User: I have a nanobody designed against FlbT, a probable flagellum biosynthesis repressor from Pseudomonadota.

Target: MPLKLSLKPGERFVVNGAVLQNGDRRAVLLLQNKASILREKDIIQPEDANTPARRIYFPIMMMYLDPSEADKFYDEFVLRLNEFMNAIRSTDVLKDCVSLSREVMAADYYKALTRCRKLLTYEQGLLGNVHSGLSERGEED

Starting nanobody: QVQLQESGGGLVQAGGSLRLSCAASGSTSGIRSMGWYRQAPGKQREFVAISILVLNFYAGSVKGRFTISRDNAKNTVYLQMNSLEPEDTAVYYCNVRKGGVDYWGQGTQVTVSA

Computed backbone of the complex, before any changes:
Amino acid sequence: MPLKLSLKPGERFVVNGAVLQNGDRRAVLLLQNKASILREKDIIQPEDANTPARRIYFPIMMMYLDPSEADKFYDEFVLRLNEFMNAIRSTDVLKDCVSLSREVMAADYYKALTRCRKLLTYEQGLLGNVHSGLSERGEED
Amino acid sequence: QVQLQESGGGLVQAGGSLRLSCAASGSTSGIRSMGWYRQAPGKQREFVAISILVLNFYAGSVKGRFTISRDNAKNTVYLQMNSLEPEDTAVYYCNVRKGGVDYWGQGTQVTVSA
Repeated sequence: MPLKLSLKPGERFVVNGAVLQNGDRRAVLLLQNKASILREKDIIQPEDANTPARRIYFPIMMMYLDPSEADKFYDEFVLRLNEFMNAIRSTDVLKDCVSLSREVMAADYYKALTRCRKLLTYEQGLLGNVHSGLSERGEED
Repeated sequence: QVQLQESGGGLVQAGGSLRLSCAASGSTSGIRSMGWYRQAPGKQREFVAISILVLNFYAGSVKGRFTISRDNAKNTVYLQMNSLEPEDTAVYYCNVRKGGVDYWGQGTQVTVSA
């Protein structure tokens, strides 16, 4: 399952817990085995965890990237997920939250991050619907 | 409005057990999560255990020793605390979140002597 990584000059990403930064020239790396990997675009900083869903994403990201600190970020994940689940009305989104929790408890952080991006997308849709007053648009079809 | 009443705290020797209870009353429909937090002197309040929907979560420091359970018909959450250590000494607070608002009990003291 080779993964090709095309790296821009100066691009950062993490592979198996090691932070890499490409040098001054474009590079291509081939990963011959499955690895824990996030590109710079999927890495958020603590100060950017500024929405309910991003506050869930950040601790999962940290548990995935640095397993040695997983216990520290697990408690944060629990608190943020609890806040989010209490605010959400959608049964489908709540089912995703339950699945997300099970993936995190099983230390399947890649799967959990993939699922959590769905929560980010859902959250973005809610913000887009607030100004139109149609937060339940699917139910009115 | 939700009112919370904790009970079951007290003094216990290290290695002992206590069972905390918290009954919610008032406008209790729509409660999704019930949980326990604690605050030791000079420390910030920290989560201990949270029950939400089908999930139970535990702080790392109590995992394997404490068990949260709920009786949804009675709107009551329980915390079974086993293998207590002096570090578990704190005021334990019941928490409920409803409609974006946190409700807190008055707290019950748990003291674990060496």

How does it sit?

Advisor: It lies against a mostly helical patch. All structures and outcomes here are computed predictions, so real binding may differ. Numbering runs sequentially along each chain, not by an antibody scheme.

In CDR1, Arg32 hydrogen bonds to the backbone of the target's Met85 and Ile88, and Ser33 to its Asn82 and Asn86. In CDR2, Ile50, Ile52, Leu53, Val54, Leu55 and Phe57 together cover the target's Val78, Asn82, Met85, Val98, Ser101 and Met105. Framework residues Tyr37 and Phe47 meet the target around Leu79, and Arg97 in CDR3 rests against its Asn86.

User: The first trial changes the binder's Ile52 to Tyr and Arg97 to Leu. What happens?

Advisor: This is expected to hurt badly. Ile52 touches the target's Asn82 and Met85, and Arg97 its Asn86, but the variant cannot be placed reliably. With no new contacts to read, neither swap can be singled out.

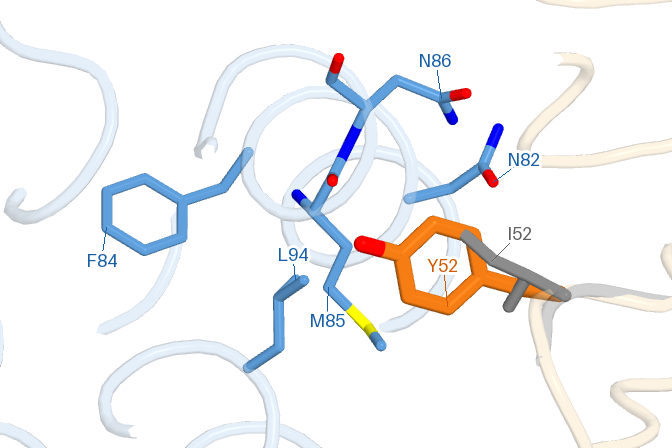
Ile52 to Tyr, overlaid on the earlier pose, with the old side chain gray, the new one orange, and target residues including Asn82 and Met85 blue. Each close-up shows one of several predicted models, with close polar atoms joined by dashes; the description keeps to bonds found in a majority of the models.

User: What about Ser33 to Gly with Ile50 to Leu?

Advisor: The pair is expected to hurt greatly, and no dependable binding mode emerges. Both original residues touch the target's Asn82. Glycine has no hydroxyl to offer it, and leucine branches differently from isoleucine, so either could disturb the fit.

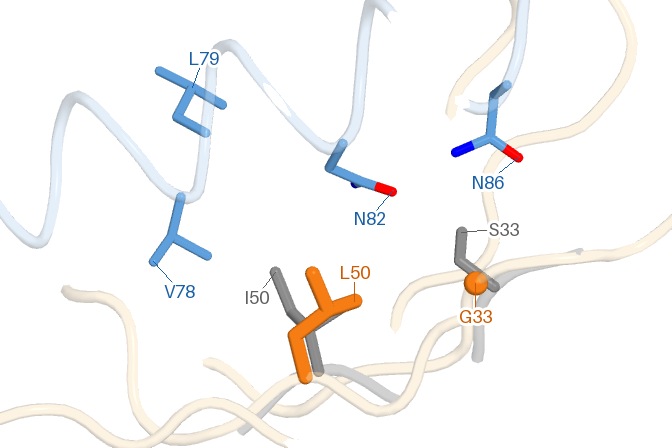
Ser33 to Gly and Ile50 to Leu, near the target's Val78, Leu79, Asn82 and Asn86.

User: And Phe57 to Thr with Arg97 to Phe?

Advisor: These swaps are expected to hurt severely, leaving the binder's placement uncertain. Threonine is probably too small to cover the target's Val78, Ser101 and Met105 as Phe57 does. A rigid ring also replaces the flexible arginine beside its Asn86, so the cause is unresolved.

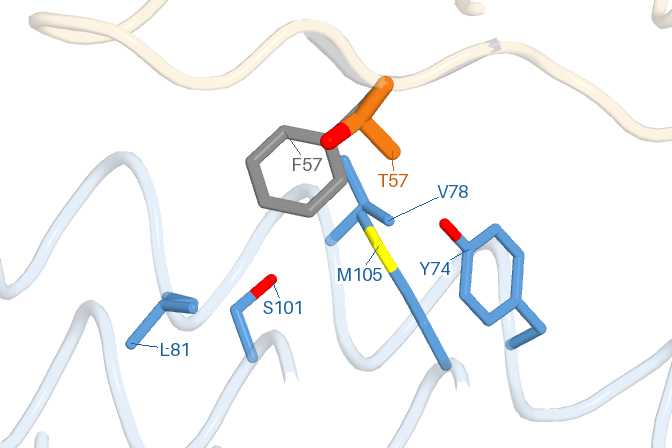
Phe57 to Thr, overlaid on the earlier pose, with the target's Val78, Ser101 and Met105.

User: How do Arg32 to Lys and Arg97 to Gly fare?

Advisor: Together they are expected to hurt a great deal, and the variant has no trustworthy pose. Lysine keeps the charge but lacks arginine's branched set of hydrogen bond donors, which may matter at the target's Met85 and Ile88 backbone. Glycine removes the side chain resting on its Asn86.

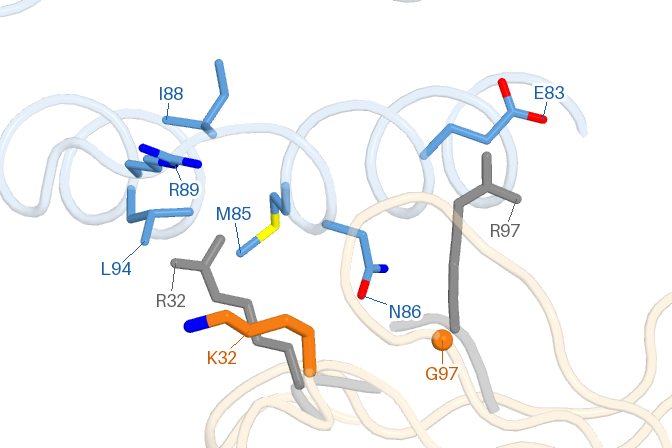
Arg32 to Lys and Arg97 to Gly, overlaid on the earlier pose, with the target's Met85, Asn86 and Ile88.

User: Suppose Arg32 goes to Ile and Ser33 to Asn.

Advisor: That is expected to hurt heavily, with no clear docking arrangement. Both of CDR1's hydrogen bonding residues change at once. Isoleucine's side chain cannot bond to the target's backbone, and asparagine may be too long for serine's place by the target's Asn82 and Asn86.

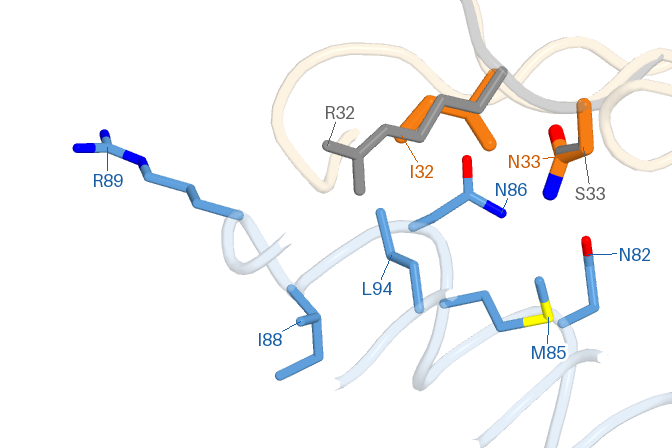
Arg32 to Ile and Ser33 to Asn, overlaid on the earlier pose, with the target's Asn82, Met85, Asn86 and Ile88.

User: What comes of Arg32 to Phe with Leu55 to Ala?

Advisor: It is expected to hurt sharply. No reliable complex is predicted, so I can only infer why. Phenylalanine gives up Arg32's hydrogen bond donors, and alanine loses most of Leu55's reach toward the target's Met85, Val98 and Ser101.

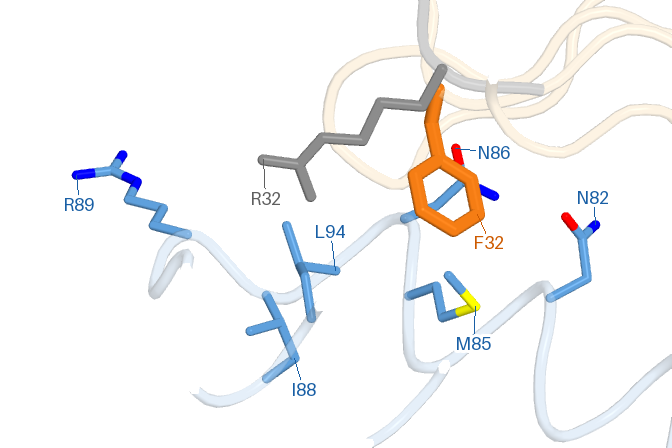
Arg32 to Phe, overlaid on the earlier pose, with the target's Met85, Asn86 and Ile88.

User: And Val54 to Ala with Arg97 to Lys?

Advisor: This pair is expected to help, and it becomes the current lead. Ala54 gives up valine's contact with the target's Val98, while Lys97 stays against its Asn86. The binder's Ile52 also loses touch with the target's Asn82. Lysine preserves a long, positive side chain, but the contacts don't explain the gain or show which swap supplies it.

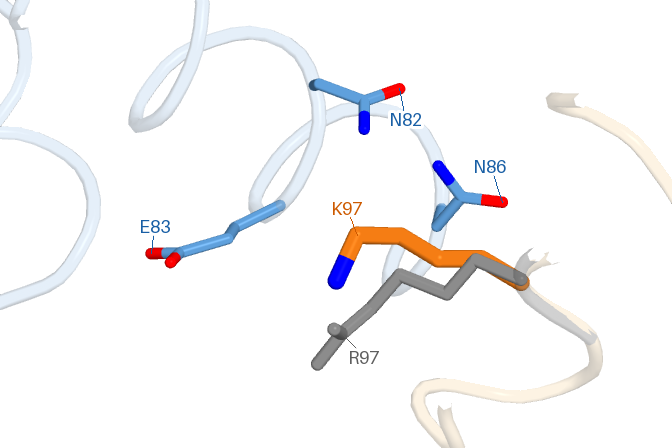
Arg97 to Lys, with the target's Asn82, Glu83 and Asn86.

User: Carrying those forward, what do Ser33 to Ile and Leu55 to Phe do?

Advisor: They are expected to hurt badly, and the binder finds no convincing position. Isoleucine puts greasy bulk where Ser33 bonds to the target's Asn82 and Asn86. Phenylalanine may crowd its Met85 and Val98, where Leu55 fits.

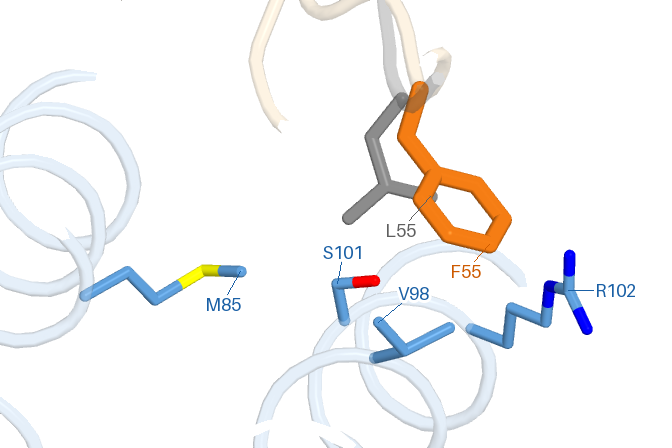
Leu55 to Phe, overlaid on the earlier pose, with the target's Met85, Val98 and Ser101.

User: How about Ser29 to Arg with Ile50 to Met?

Advisor: This trial is expected to hurt greatly. Position 29 in CDR1 makes no lasting target contact either way, and Met50 meets the target's Asn82 as isoleucine does. The binder's Ile52 regains that asparagine, while its Phe47 loses the target's Leu79. Such small shifts don't readily explain so large a setback.

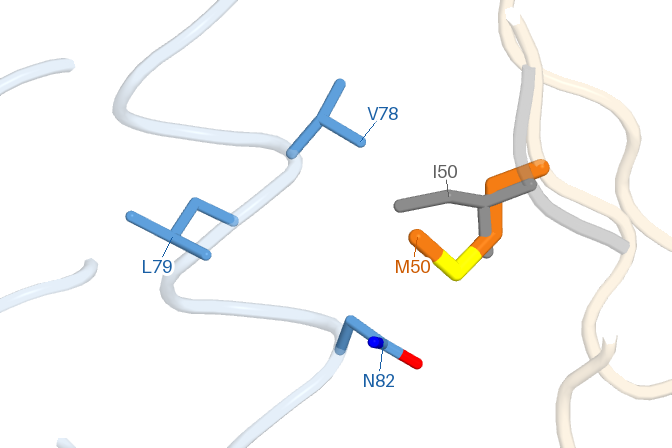
Ile50 to Met, with the target's Val78, Leu79 and Asn82.

User: What about Leu55 to Met and Lys97 to Tyr?

Advisor: Compared with the current lead, they are expected to hurt. Met55 keeps leucine's contact with the target's Val98 but loses its Met85, while Tyr97 still lies against its Asn86. Thinner hydrophobic packing is a plausible cause, though the tyrosine could contribute.

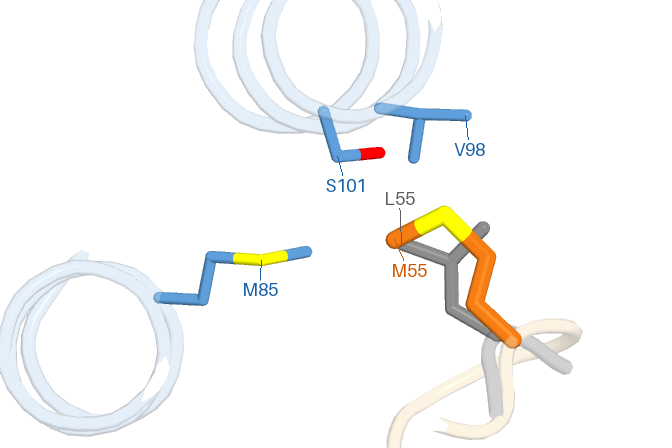
Leu55 to Met, with the target's Met85, Val98 and Ser101.

User: And Arg32 to Lys with Lys97 to Gly?

Advisor: As in the starting design, this combination is expected to hurt severely and leaves the pose unsettled. In the current lead, Arg32 bonds to the backbone of the target's Met85 and Ile88, and both replaced residues touch its Asn86. Shortening one side chain and removing the other may strip support from that area.

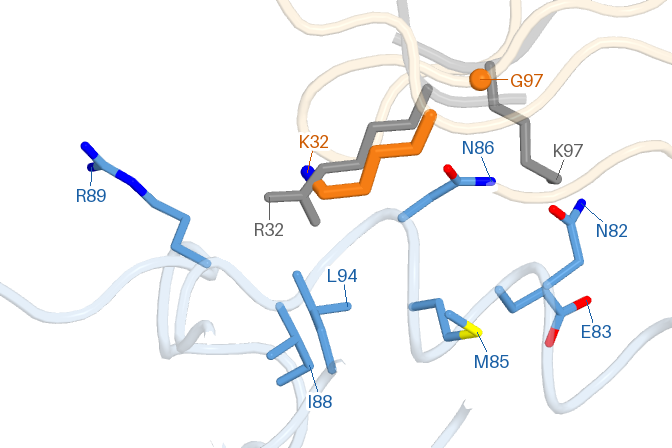
Arg32 to Lys and Lys97 to Gly, with the target's Met85, Asn86 and Ile88.

User: What if Leu55 goes to Tyr and Lys97 to Tyr?

Advisor: That is expected to hurt a great deal, and the new contacts cannot be read with confidence. Tyr97 alongside Met55 retains a pose and costs less, which points to Tyr55 for the extra damage. Its ring may be too bulky for leucine's spot against the target's Met85 and Val98.

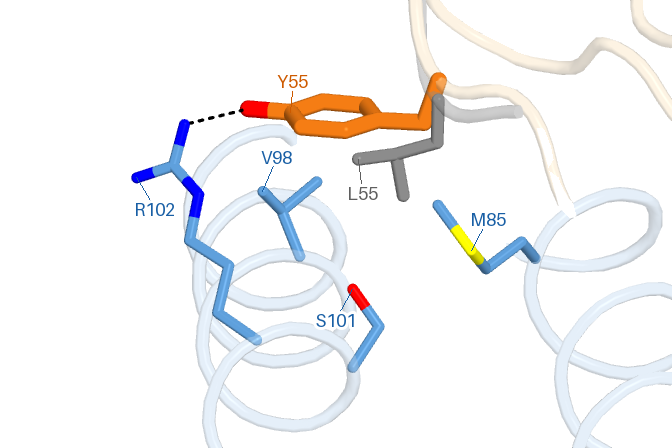
Leu55 to Tyr, with the target's Met85, Val98, Ser101 and Arg102.

User: How does the binder fare with Phe57 to Trp and its Lys98 to Asn?

Advisor: These swaps are expected to help, and both join the current lead. Phe57 touches the target's Val78, Ser101 and Met105. Trp57 keeps Val78, trades Met105 for Leu81 and Asn82, and hydrogen bonds to Ser101, which the binder's Leu55 now touches too.

Tryptophan's broader ring carries an NH donor, which seems to suit this partly greasy, partly polar surface. The binder's position 98, in CDR3, has no consistent target contact before or after. Trp57 is therefore the likelier contributor, although no trial separates them.

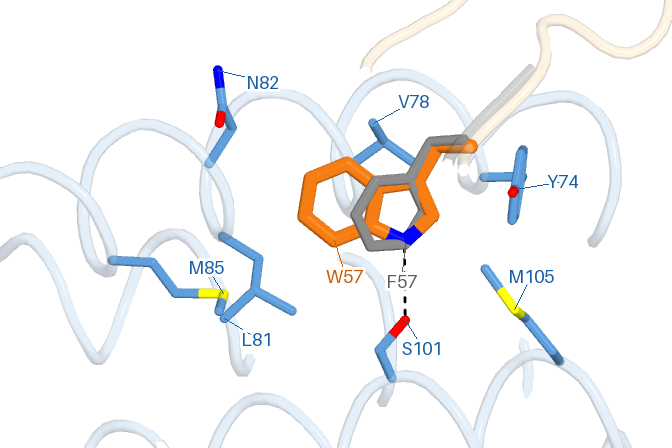
Phe57 to Trp, with the target's Val78, Leu81, Asn82, Ser101 and Met105.

User: From there, what about Ile52 to Leu and Tyr58 to Phe?

Advisor: Little difference is expected, so the current lead stays. Leu52 keeps the target's Met85 and adds its Asn82, while the binder's Leu53 slips off that methionine, perhaps offsetting the addition. Position 58 in CDR2 only grazes the target's Tyr74, with or without its hydroxyl.

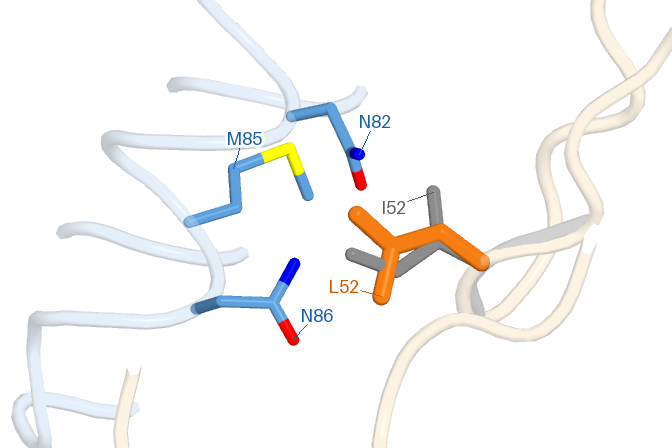
Ile52 to Leu, with the target's Asn82, Met85 and Asn86.

User: And Ile52 to Asn with Tyr58 to Phe?

Advisor: This is expected neither to help nor to hurt appreciably, and it isn't kept. Asn52 exchanges contact with the target's Met85 for a hydrogen bond to its Asn82, and Phe58 still just brushes its Tyr74. The binder's Arg32 and Lys97 stop leaning on the target's Asn86 and Asn82, respectively. The new bond may balance those losses.

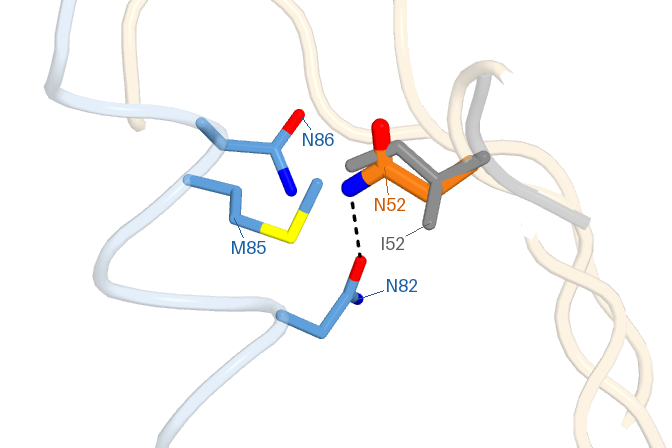
Ile52 to Asn, with the target's Asn82, Met85 and Asn86.

User: Which design comes out best overall?

Advisor: The one carrying Val54 to Ala, Phe57 to Trp, Arg97 to Lys and Lys98 to Asn. Together these are expected to help greatly over the start, and the interface is predicted with confidence.

Final nanobody: QVQLQESGGGLVQAGGSLRLSCAASGSTSGIRSMGWYRQAPGKQREFVAISILALNWYAGSVKGRFTISRDNAKNTVYLQMNSLEPEDTAVYYCNVKNGGVDYWGQGTQVTVSA

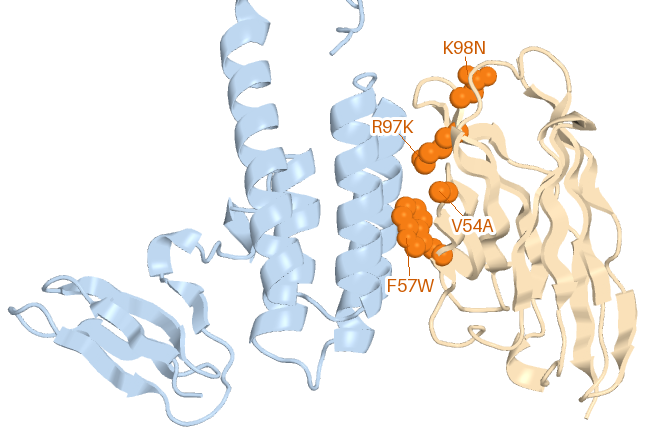
The final complex, with the target pale blue, the binder pale orange, and side chains that differ from the start as orange spheres.

User: So what does this target want from a binder?

Advisor: The predictions favor hydrogen bonds beside a hydrophobic patch. On the binder, that means Arg32 reaching the backbone of the target's Met85 and Ile88, and a small, polar Ser33 at its Asn82 and Asn86. They also favor Leu55 against the target's Met85 and Val98, and a broad ring with a donor, Trp57, by its Val78, Leu81 and Ser101. The binder's Tyr37, Phe47, Ile50 and Leu53 supply nonpolar packing, and a flexible, positive Lys97 lies along the target's two asparagines.

Binder positions 52 and 58 appear tolerant of the swaps tried, and 54 can be small. The predictions discourage replacing Arg32, Ser33, Ile50 or Leu55, shrinking position 57, or putting glycine or a hydrophobic or aromatic side chain at 97. Since every trial pairs two swaps, each of these preferences remains an inference.